# Mutating a minibinder against a Spirosoma DUF4468 protein

The target is a DUF4468 domain-containing protein from Spirosoma.

Target sequence: MKQALIVLGLAGLMQAALAKNELTDSVSYRSANALVTDMARLIRQHAYLNAITMVHRYDAWADTTQGCKLYIGEQIDLLGDPGEVEWYYIDFKQPIKANELKVVMGKNDNFILEASKSITKKIKRRVKNNQQLNQERNARLSILFLTDRKKRTVDFGQLQKQLSDIISQLIEN

Starting binder: MKTVEDYLKEARELLKDDDYPLHVKEKGDRVVVDYKADGKIYVALFEKKDDKYELKEEVIFDFENLNR

Predicted starting complex, target first:
């Protein structure tokens, strides 16, 4: 029983160690891996749409073991029925161009994190003959920070500034 | 009289080169639709009354320079 608690602590340590395996550059060494890890955390914690009977939920994590990838899962509930999770990733092994990932502002501090087709892959799992096959194709992805509710648990204005700052450090130039 | 089908036809015309998918779900007497057009994201609820679907609620998220 005490072993399960120790394993959870070791998993946390391995997560921290993986975050330190970033791209090799002296001034920006914490930049790509740490930036993408922070972006994943902000998406996981705060991305959603909640309007009428439609809910978009997001999961996200960084894979920093061989380069740097941001994985995003999107699940859309329609009239109370959960959809299948759609999986995407963005590869940050190379710096991105300014228009490939951006914050798009809306009214009332609502915003979208929009990822272009040129950097984003959609993953589709298939089962054929009891074998799982994965397919990837280019896709646009809009990660939503939208609500029609007046009260929020987090300041979207501040959140979009944090994401914009992260993105600006991932852009080439 | 505009139906859900009419709304979907209009939405498809606005979504010529759209990267945000059109989501539609019908359940009982209700249909929910979301789509992106003209720098906006629409979420609409229709309810059936007398064998016709009527728009009952719509939320519009308005953005500048969406899809740029």
């Amino acid at each position: 029983m005490k072993q399960a608690l120790i394993v959870l602590g070791l998993a946390g340590l391995m997560q921290a160690a993986l975050a330190k395996n970033e791209l090799t550059d002296s001034v920006s060494y914490r930049s790509a891996n740490a930036l993408v890890t922070d972006m994943a955390r902000l998406i996981r914690q705060h991305a959603y749409l909640n309007a009428i009977t439609m809910v978009h939920r997001y999961d996200a994590w960084a894979d920093t073991t061989q380069g740097c990838k941001l994985y995003i899962g999107e699940q859309i509930d329609l009239l109370g029925d959960p959809g299948e999770v759609e999986w995407y990733y963005i590869d940050f092994k190379q710096p991105i161009k300014a228009n490939e990932l951006k914050v798009v502002m809306g009214k009332n501090d609502n915003f979208i994190l929009e990822a272009s087709k040129s950097i984003t892959k959609k993953i589709k799992r298939r089962v054929k003959n009891n074998q799982q096959l994965n397919q990837e194709r280019n896709a646009r992805l809009s990660i939503l920070f939208l609500t029609d509710r007046k009260k929020r648990t987090v300041d979207f204005g501040q959140l979009q500034k944090q994401l914009s700052d992260i993105i600006s450090q991932l852009i080439e130039n | 009289m505009k139906t859900v089908e009419d709304y979907l036809k209009e939405a498809r015309e606005l979504l010529k080169d759209d990267d945000y998918p059109l989501h539609v779900k019908e359940k009982g007497d209700r249909v929910v639709v979301d789509y992106k057009a003209d720098g906006k994201i629409y979420v609409a609820l229709f309810e059936k009354k007398d064998d016709k679907y009527e728009l009952k609620e719509e939320v519009i998220f308005d953005f500048e320079n969406l899809n740029r």

Nothing here is measured: every structure and every effect on binding is a computed prediction.

## Trial 1: K25R, E57A, L66M and R68W

In the starting binder, Lys25 rests on target Leu78 and forms a salt bridge with target Asp81. Binder Glu57 and Leu66 touch target Ile52 and Val104 respectively, while Arg68 has no steady partner. With all four mutated, the predicted hold on the target is much looser. No reliable bound arrangement emerges, so no single mutation can be blamed. The starting design remains the baseline, the best so far.

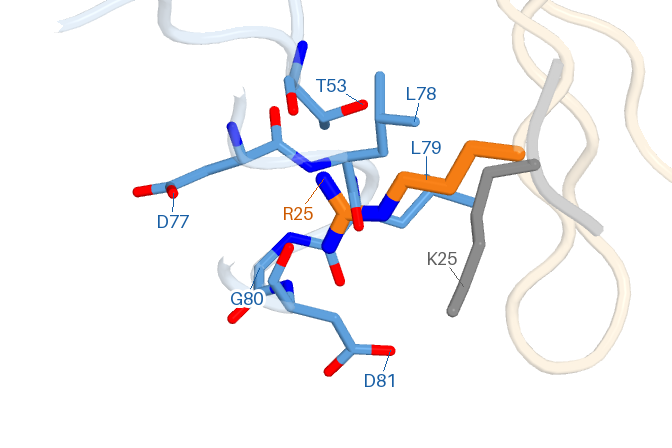
K25R overlaid on the baseline's pose near target Leu78, Leu79 and Asp81, with the old side chain gray, the new one orange and target residues blue. Dashes in these pictures mark polar contacts in a single prediction; the description keeps to bonds found in a majority of the models.

## Trial 2: V32L

Binder Val32, on the second strand, lies against target Leu78 and Leu79. The sequence containing V32L is predicted to bind more tightly and becomes the baseline. Leucine keeps both partners and adds target Ile52 and Met54, so its extra reach probably fills this hydrophobic patch better. The gain comes despite lost contacts with target Ser142, His56 and Thr147.

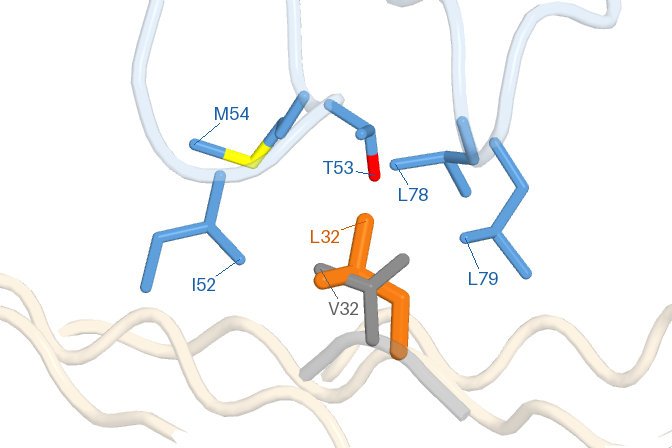
V32L among target Ile52, Met54, Leu78 and Leu79.

## Trial 3: Y20R

Binder Tyr20 sits in a loop and now has no consistent partner. If you make Y20R, predicted binding stays about the same, so the baseline stands. Arginine gains a salt bridge to target Glu114 and a hydrogen bond to Ser142, but also lies against the target's Arg140. Repulsion between the two positive charges may cancel the benefit.

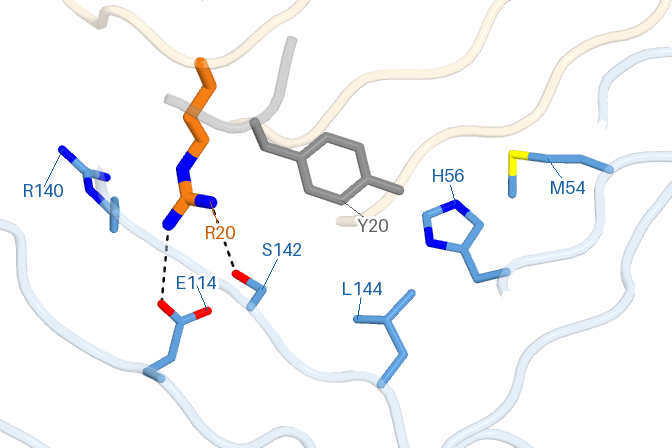
Y20R near target Glu114, Arg140 and Ser142.

## Trial 4: F61A

Binder Phe61, on the fourth strand, covers target Leu49, Ala51 and Leu146. Cutting it back to alanine makes the modelled grip far looser, and the mutation is dropped. Ala61 touches nothing steadily, which suggests that this nonpolar surface needs a large side chain over it.

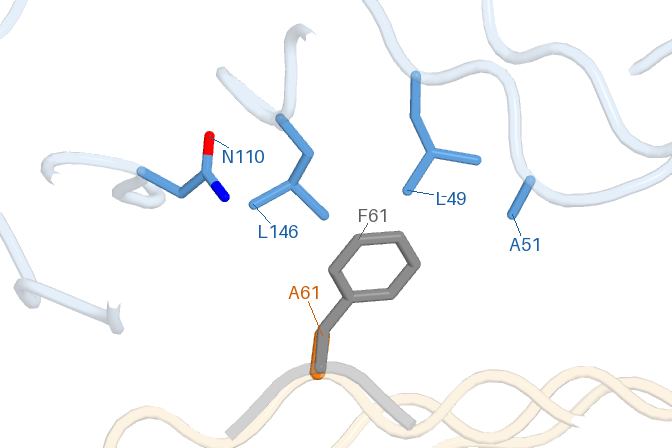
F61A beside target Leu49, Ala51 and Leu146.

## Trial 5: Y20E, I41L, L45I and E58K

Binder Tyr20 has no steady partner, and Ile41 only grazes target Leu144 and Leu146. Binder Leu45 leans on target Ile52, which Glu58 just brushes. The sequence containing these four mutations is predicted to bind much more loosely and is set aside. Its placement on the target is uncertain, leaving no contacts to explain the drop.

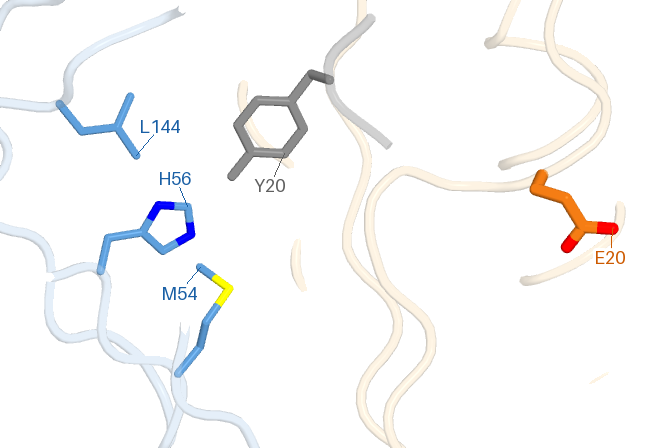
Y20E overlaid on the baseline's pose near target Met54, His56 and Leu144.

## Trial 6: Y20R, V31A, K36F and F61Y

Binder Tyr20 and Val31 make no lasting contacts, and Phe61 covers target Leu49, Ala51 and Leu146. Binder Lys36 pairs with target Glu114 and hydrogen-bonds to Ser142, close to the like-charged Arg140. If you make all four mutations, predicted binding goes up, and this becomes the baseline.

Arg20 now supplies the bonds to target Glu114 and Ser142, while Phe36 settles against target Ile112 and Ser142. Tyr61 keeps the old ring's partners, and Ala31 grazes target Leu79. Y20R alone was neutral, so perhaps it helps to replace Lys36 with a nonpolar ring while arginine takes over its polar role. No variant isolates the source of the gain.

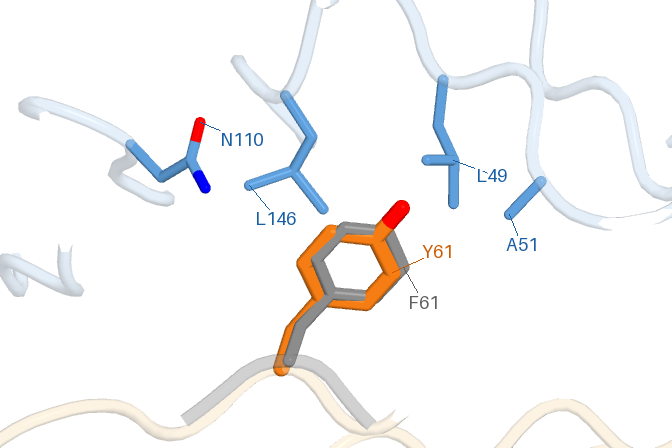
F61Y beside target Leu49, Ala51 and Leu146.

## Trial 7: D19L, R30F, F36H and E58N

Binder Asp19 forms salt bridges with target Lys117 and Arg140. Binder Arg30 touches target Leu79, Phe36 meets Ile112 and Ser142, and Glu58 skims Ile52. The predicted effect of mutating them together is a far looser hold, so the baseline stays. Removing Asp19's charge could contribute, but without a dependable model of the complex the cause remains open.

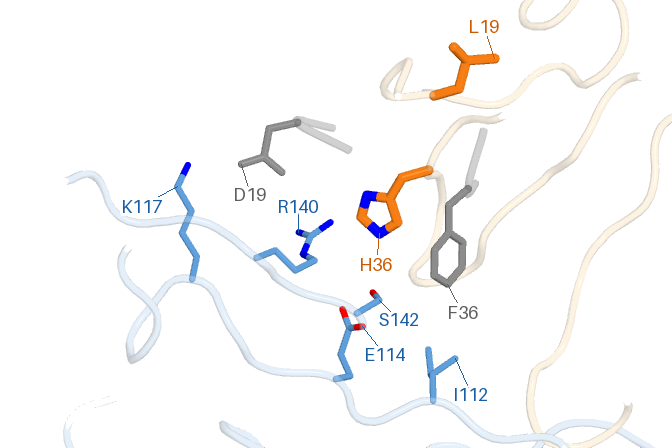
F36H and D19L overlaid on the baseline's pose near target Ile112, Lys117, Arg140 and Ser142.

## Trial 8: A31P

Binder Ala31, in the second strand, makes only glancing contact with target Leu79. The sequence containing A31P is predicted to bind far more loosely, with no clear bound position, and is discarded. Proline restricts the backbone and lacks an amide hydrogen, so it probably distorts the strand that carries neighbouring Leu32.

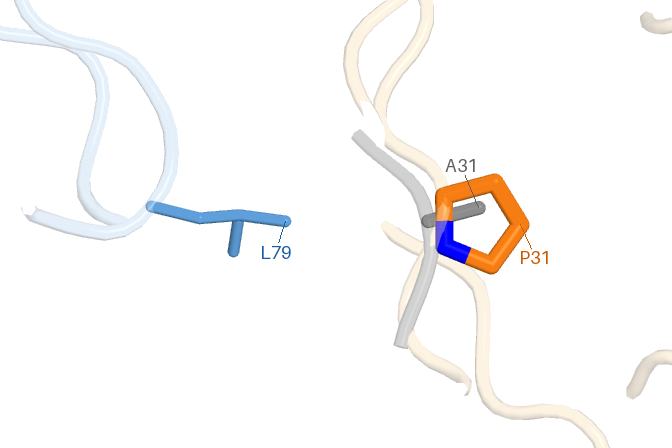
A31P overlaid on the baseline's pose near target Leu79.

## Trial 9: E64K

Binder Glu64, in a loop, shares a backbone-to-backbone hydrogen bond with target Met105. If you make E64K, predicted binding stays roughly where it is, and the baseline keeps glutamate. Lys64 only brushes Met105. Tolerance of a charge reversal suggests that this side chain matters little.

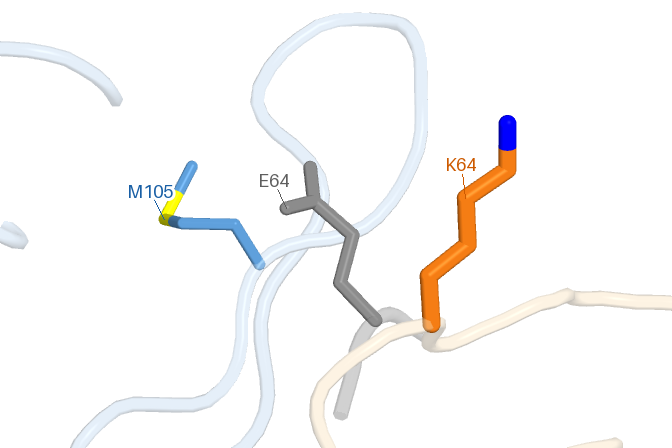
E64K beside target Met105.

## Trial 10: D18E, R30S, L45H and Y61H

Binder Asp18 forms a salt bridge with target Arg140. Binder Arg30 and Leu45 touch target Leu79 and Ile52 respectively, and Tyr61 covers Leu49, Ala51 and Leu146. These mutations leave the computed hold much looser and are not kept. No trustworthy complex is predicted. Two polar histidines facing hydrophobic surfaces are plausible causes, though neither is tested alone.

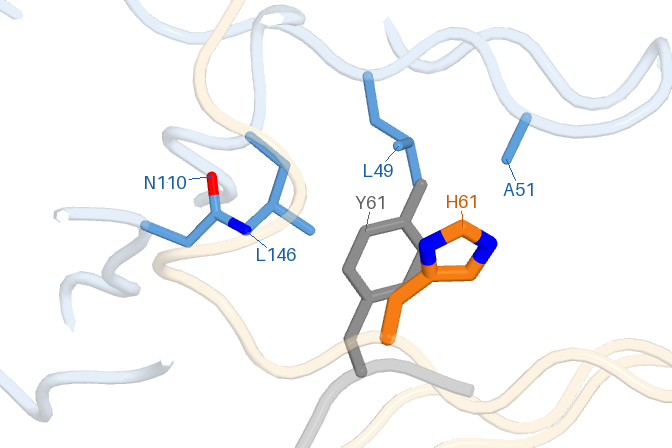
Y61H overlaid on the baseline's pose near target Leu49, Ala51 and Leu146.

## Trial 11: R20V and E64M

Binder Arg20 bonds to target Glu114 and Ser142 alongside Arg140, and binder Glu64 makes its backbone bond to target Met105. The sequence containing both mutations is predicted to bind more loosely, so the baseline stands.

Met64 keeps the backbone bond, but Val20 has no steady partner, and binder Asp18 loses its bridge to target Arg140. Position 20 is the likelier cause. Tyrosine served about as well as arginine there earlier, but binder Lys36 was then available to pair with target Glu114.

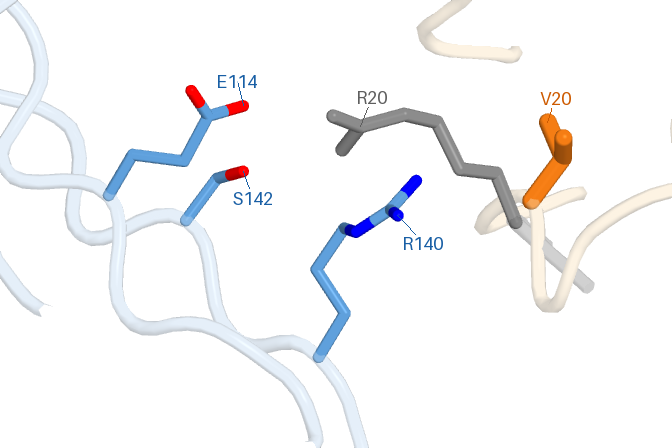
R20V near target Glu114, Arg140 and Ser142.

## Trial 12: K25T

Binder Lys25, on the first strand, stretches across target Leu78 and Leu79 to its salt bridge with Asp81. If you make K25T, predicted binding goes down sharply, and lysine stays. The variant has no well-defined place on the target. Short, uncharged threonine presumably replaces neither lysine's hydrocarbon stem nor its positive tip.

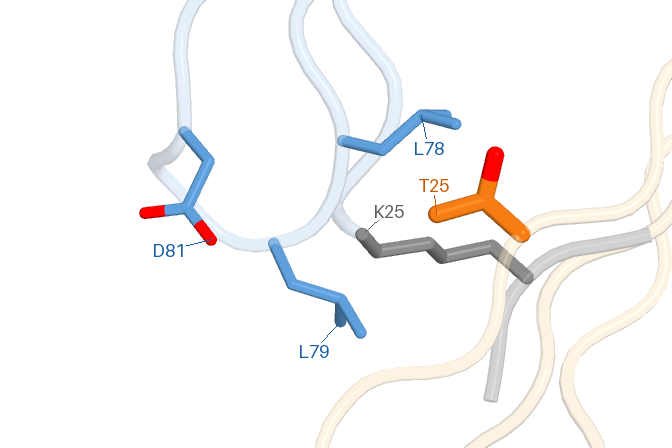
K25T overlaid on the baseline's pose near target Leu78, Leu79 and Asp81.

## Trial 13: K25L and E26F

Binder Lys25 again starts against target Leu78, Leu79 and Asp81, while neighbouring Glu26 just reaches Leu79. With both mutated, the predicted hold is looser, and the baseline is unchanged. Leu25 retains the two target leucines but loses the salt bridge, and Phe26 finds no steady partner. The milder loss than with threonine suggests that stem and charge both contribute, although E26F clouds the comparison.

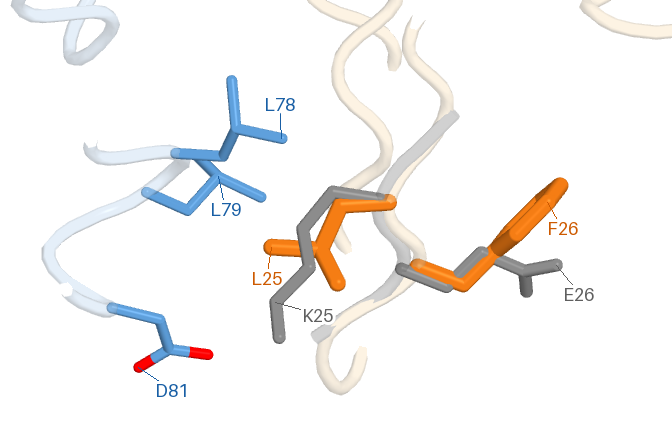
K25L and E26F near target Leu78, Leu79 and Asp81.

## Trial 14: K27L

Binder Lys27 lies along target Leu79, hydrogen-bonds to its backbone and forms another salt bridge with target Asp81. The sequence containing K27L is predicted to bind more loosely and is not adopted. Leucine still touches Leu79 but can make neither polar interaction, which probably accounts for the loss.

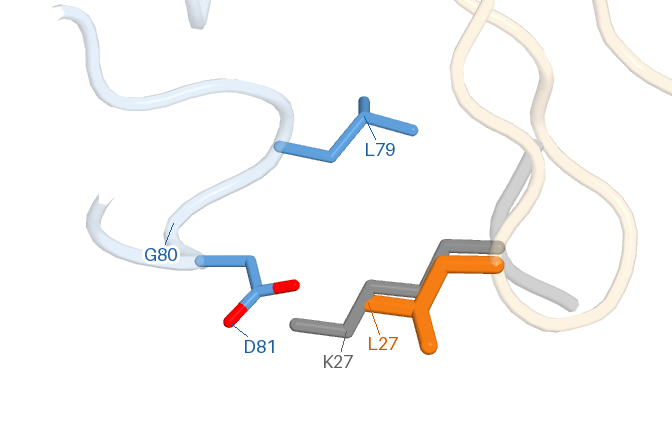
K27L near target Leu79, Gly80 and Asp81.

## Trial 15: F63Y

Binder Phe63 reaches from a loop to nestle against target Gly106, Phe111, Ile112 and Leu146. If you make F63Y, predicted binding falls steeply, so phenylalanine stays.

Tyr63 keeps Phe111 and Ile112 and picks up target Val104, but loses Gly106 and Leu146. Binder Leu66 also leaves Val104, and new contacts from binder His23 to target Ile76 and binder Asp62 to target Lys107 do not compensate. This largely nonpolar site probably accommodates the added hydroxyl poorly.

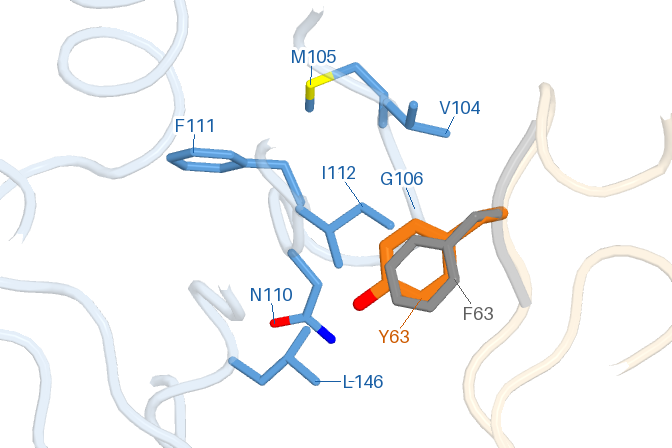
F63Y among target Val104, Gly106, Phe111, Ile112 and Leu146.

## Trial 16: K25R, E57Q, E58Q and F63L

Binder Lys25 spans target Leu78, Leu79 and Asp81. Binder Glu57 and, faintly, Glu58 touch target Ile52, while Phe63 occupies the site around target Phe111. The modelled effect of the four mutations is a much looser hold, and none is carried forward. No convincing bound structure appears. Positions 25 and 63 have each been sensitive alone, so either could be responsible, but the glutamate mutations cannot be cleared.

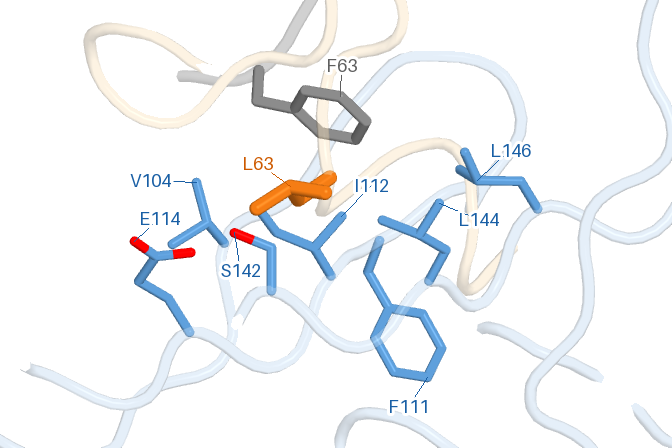
F63L overlaid on the baseline's pose near target Val104, Phe111, Ile112 and Leu146.

## Trial 17: D18T and D34Q

Binder Asp18 pairs with target Arg140, and binder Asp34, on the second strand, touches target Met54. The sequence containing both mutations is predicted to bind more tightly and becomes the baseline.

Gln34 keeps Met54 and adds a hydrogen bond to target His56, while Thr18 has no steady contact. Binder Phe36 trades target Ile112 and Ser142 for Leu144, and binder Asp19 loses its bridge to target Lys117. Glutamine's longer reach may explain the gain, but neither mutation is tested separately.

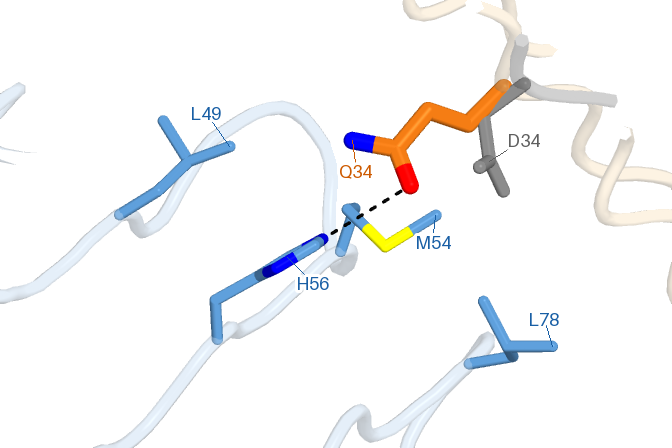
D34Q near target Met54 and His56.

## The resulting design

The best design overall carries D18T, Y20R, V31A, V32L, D34Q, K36F and F61Y. It is predicted to bind far more tightly than the start, with a confidently modelled interface.

Final binder: MKTVEDYLKEARELLKDTDRPLHVKEKGDRALVQYFADGKIYVALFEKKDDKYELKEEVIYDFENLNR

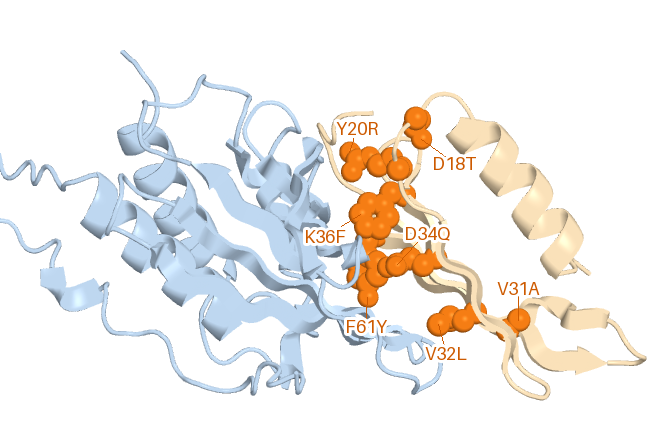
The whole final complex, with the target pale blue, the binder pale orange and side chains that differ from the start as orange spheres.

## What this target wants from a binder

The predictions favor well-fitted hydrophobic side chains at three binder positions. At 32, leucine spans target Ile52, Met54, Leu78 and Leu79. At 61, phenylalanine or tyrosine covers target Leu49, Ala51 and Leu146. At 63, phenylalanine suits the site around target Phe111 and Ile112.

They also favor lysines at binder positions 25 and 27, with their stems against the target's leucines and their charges at Asp81. With less certainty, since the gains come in combinations, they favor a partner for target Glu114 such as Arg20, a ring at 36, and Gln34 reaching target His56. Binder position 64 appears permissive.

The predictions argue against shrinking position 61 to alanine, adding a hydroxyl at 63, removing the charge at 25 or 27, and putting proline into the strand at 31.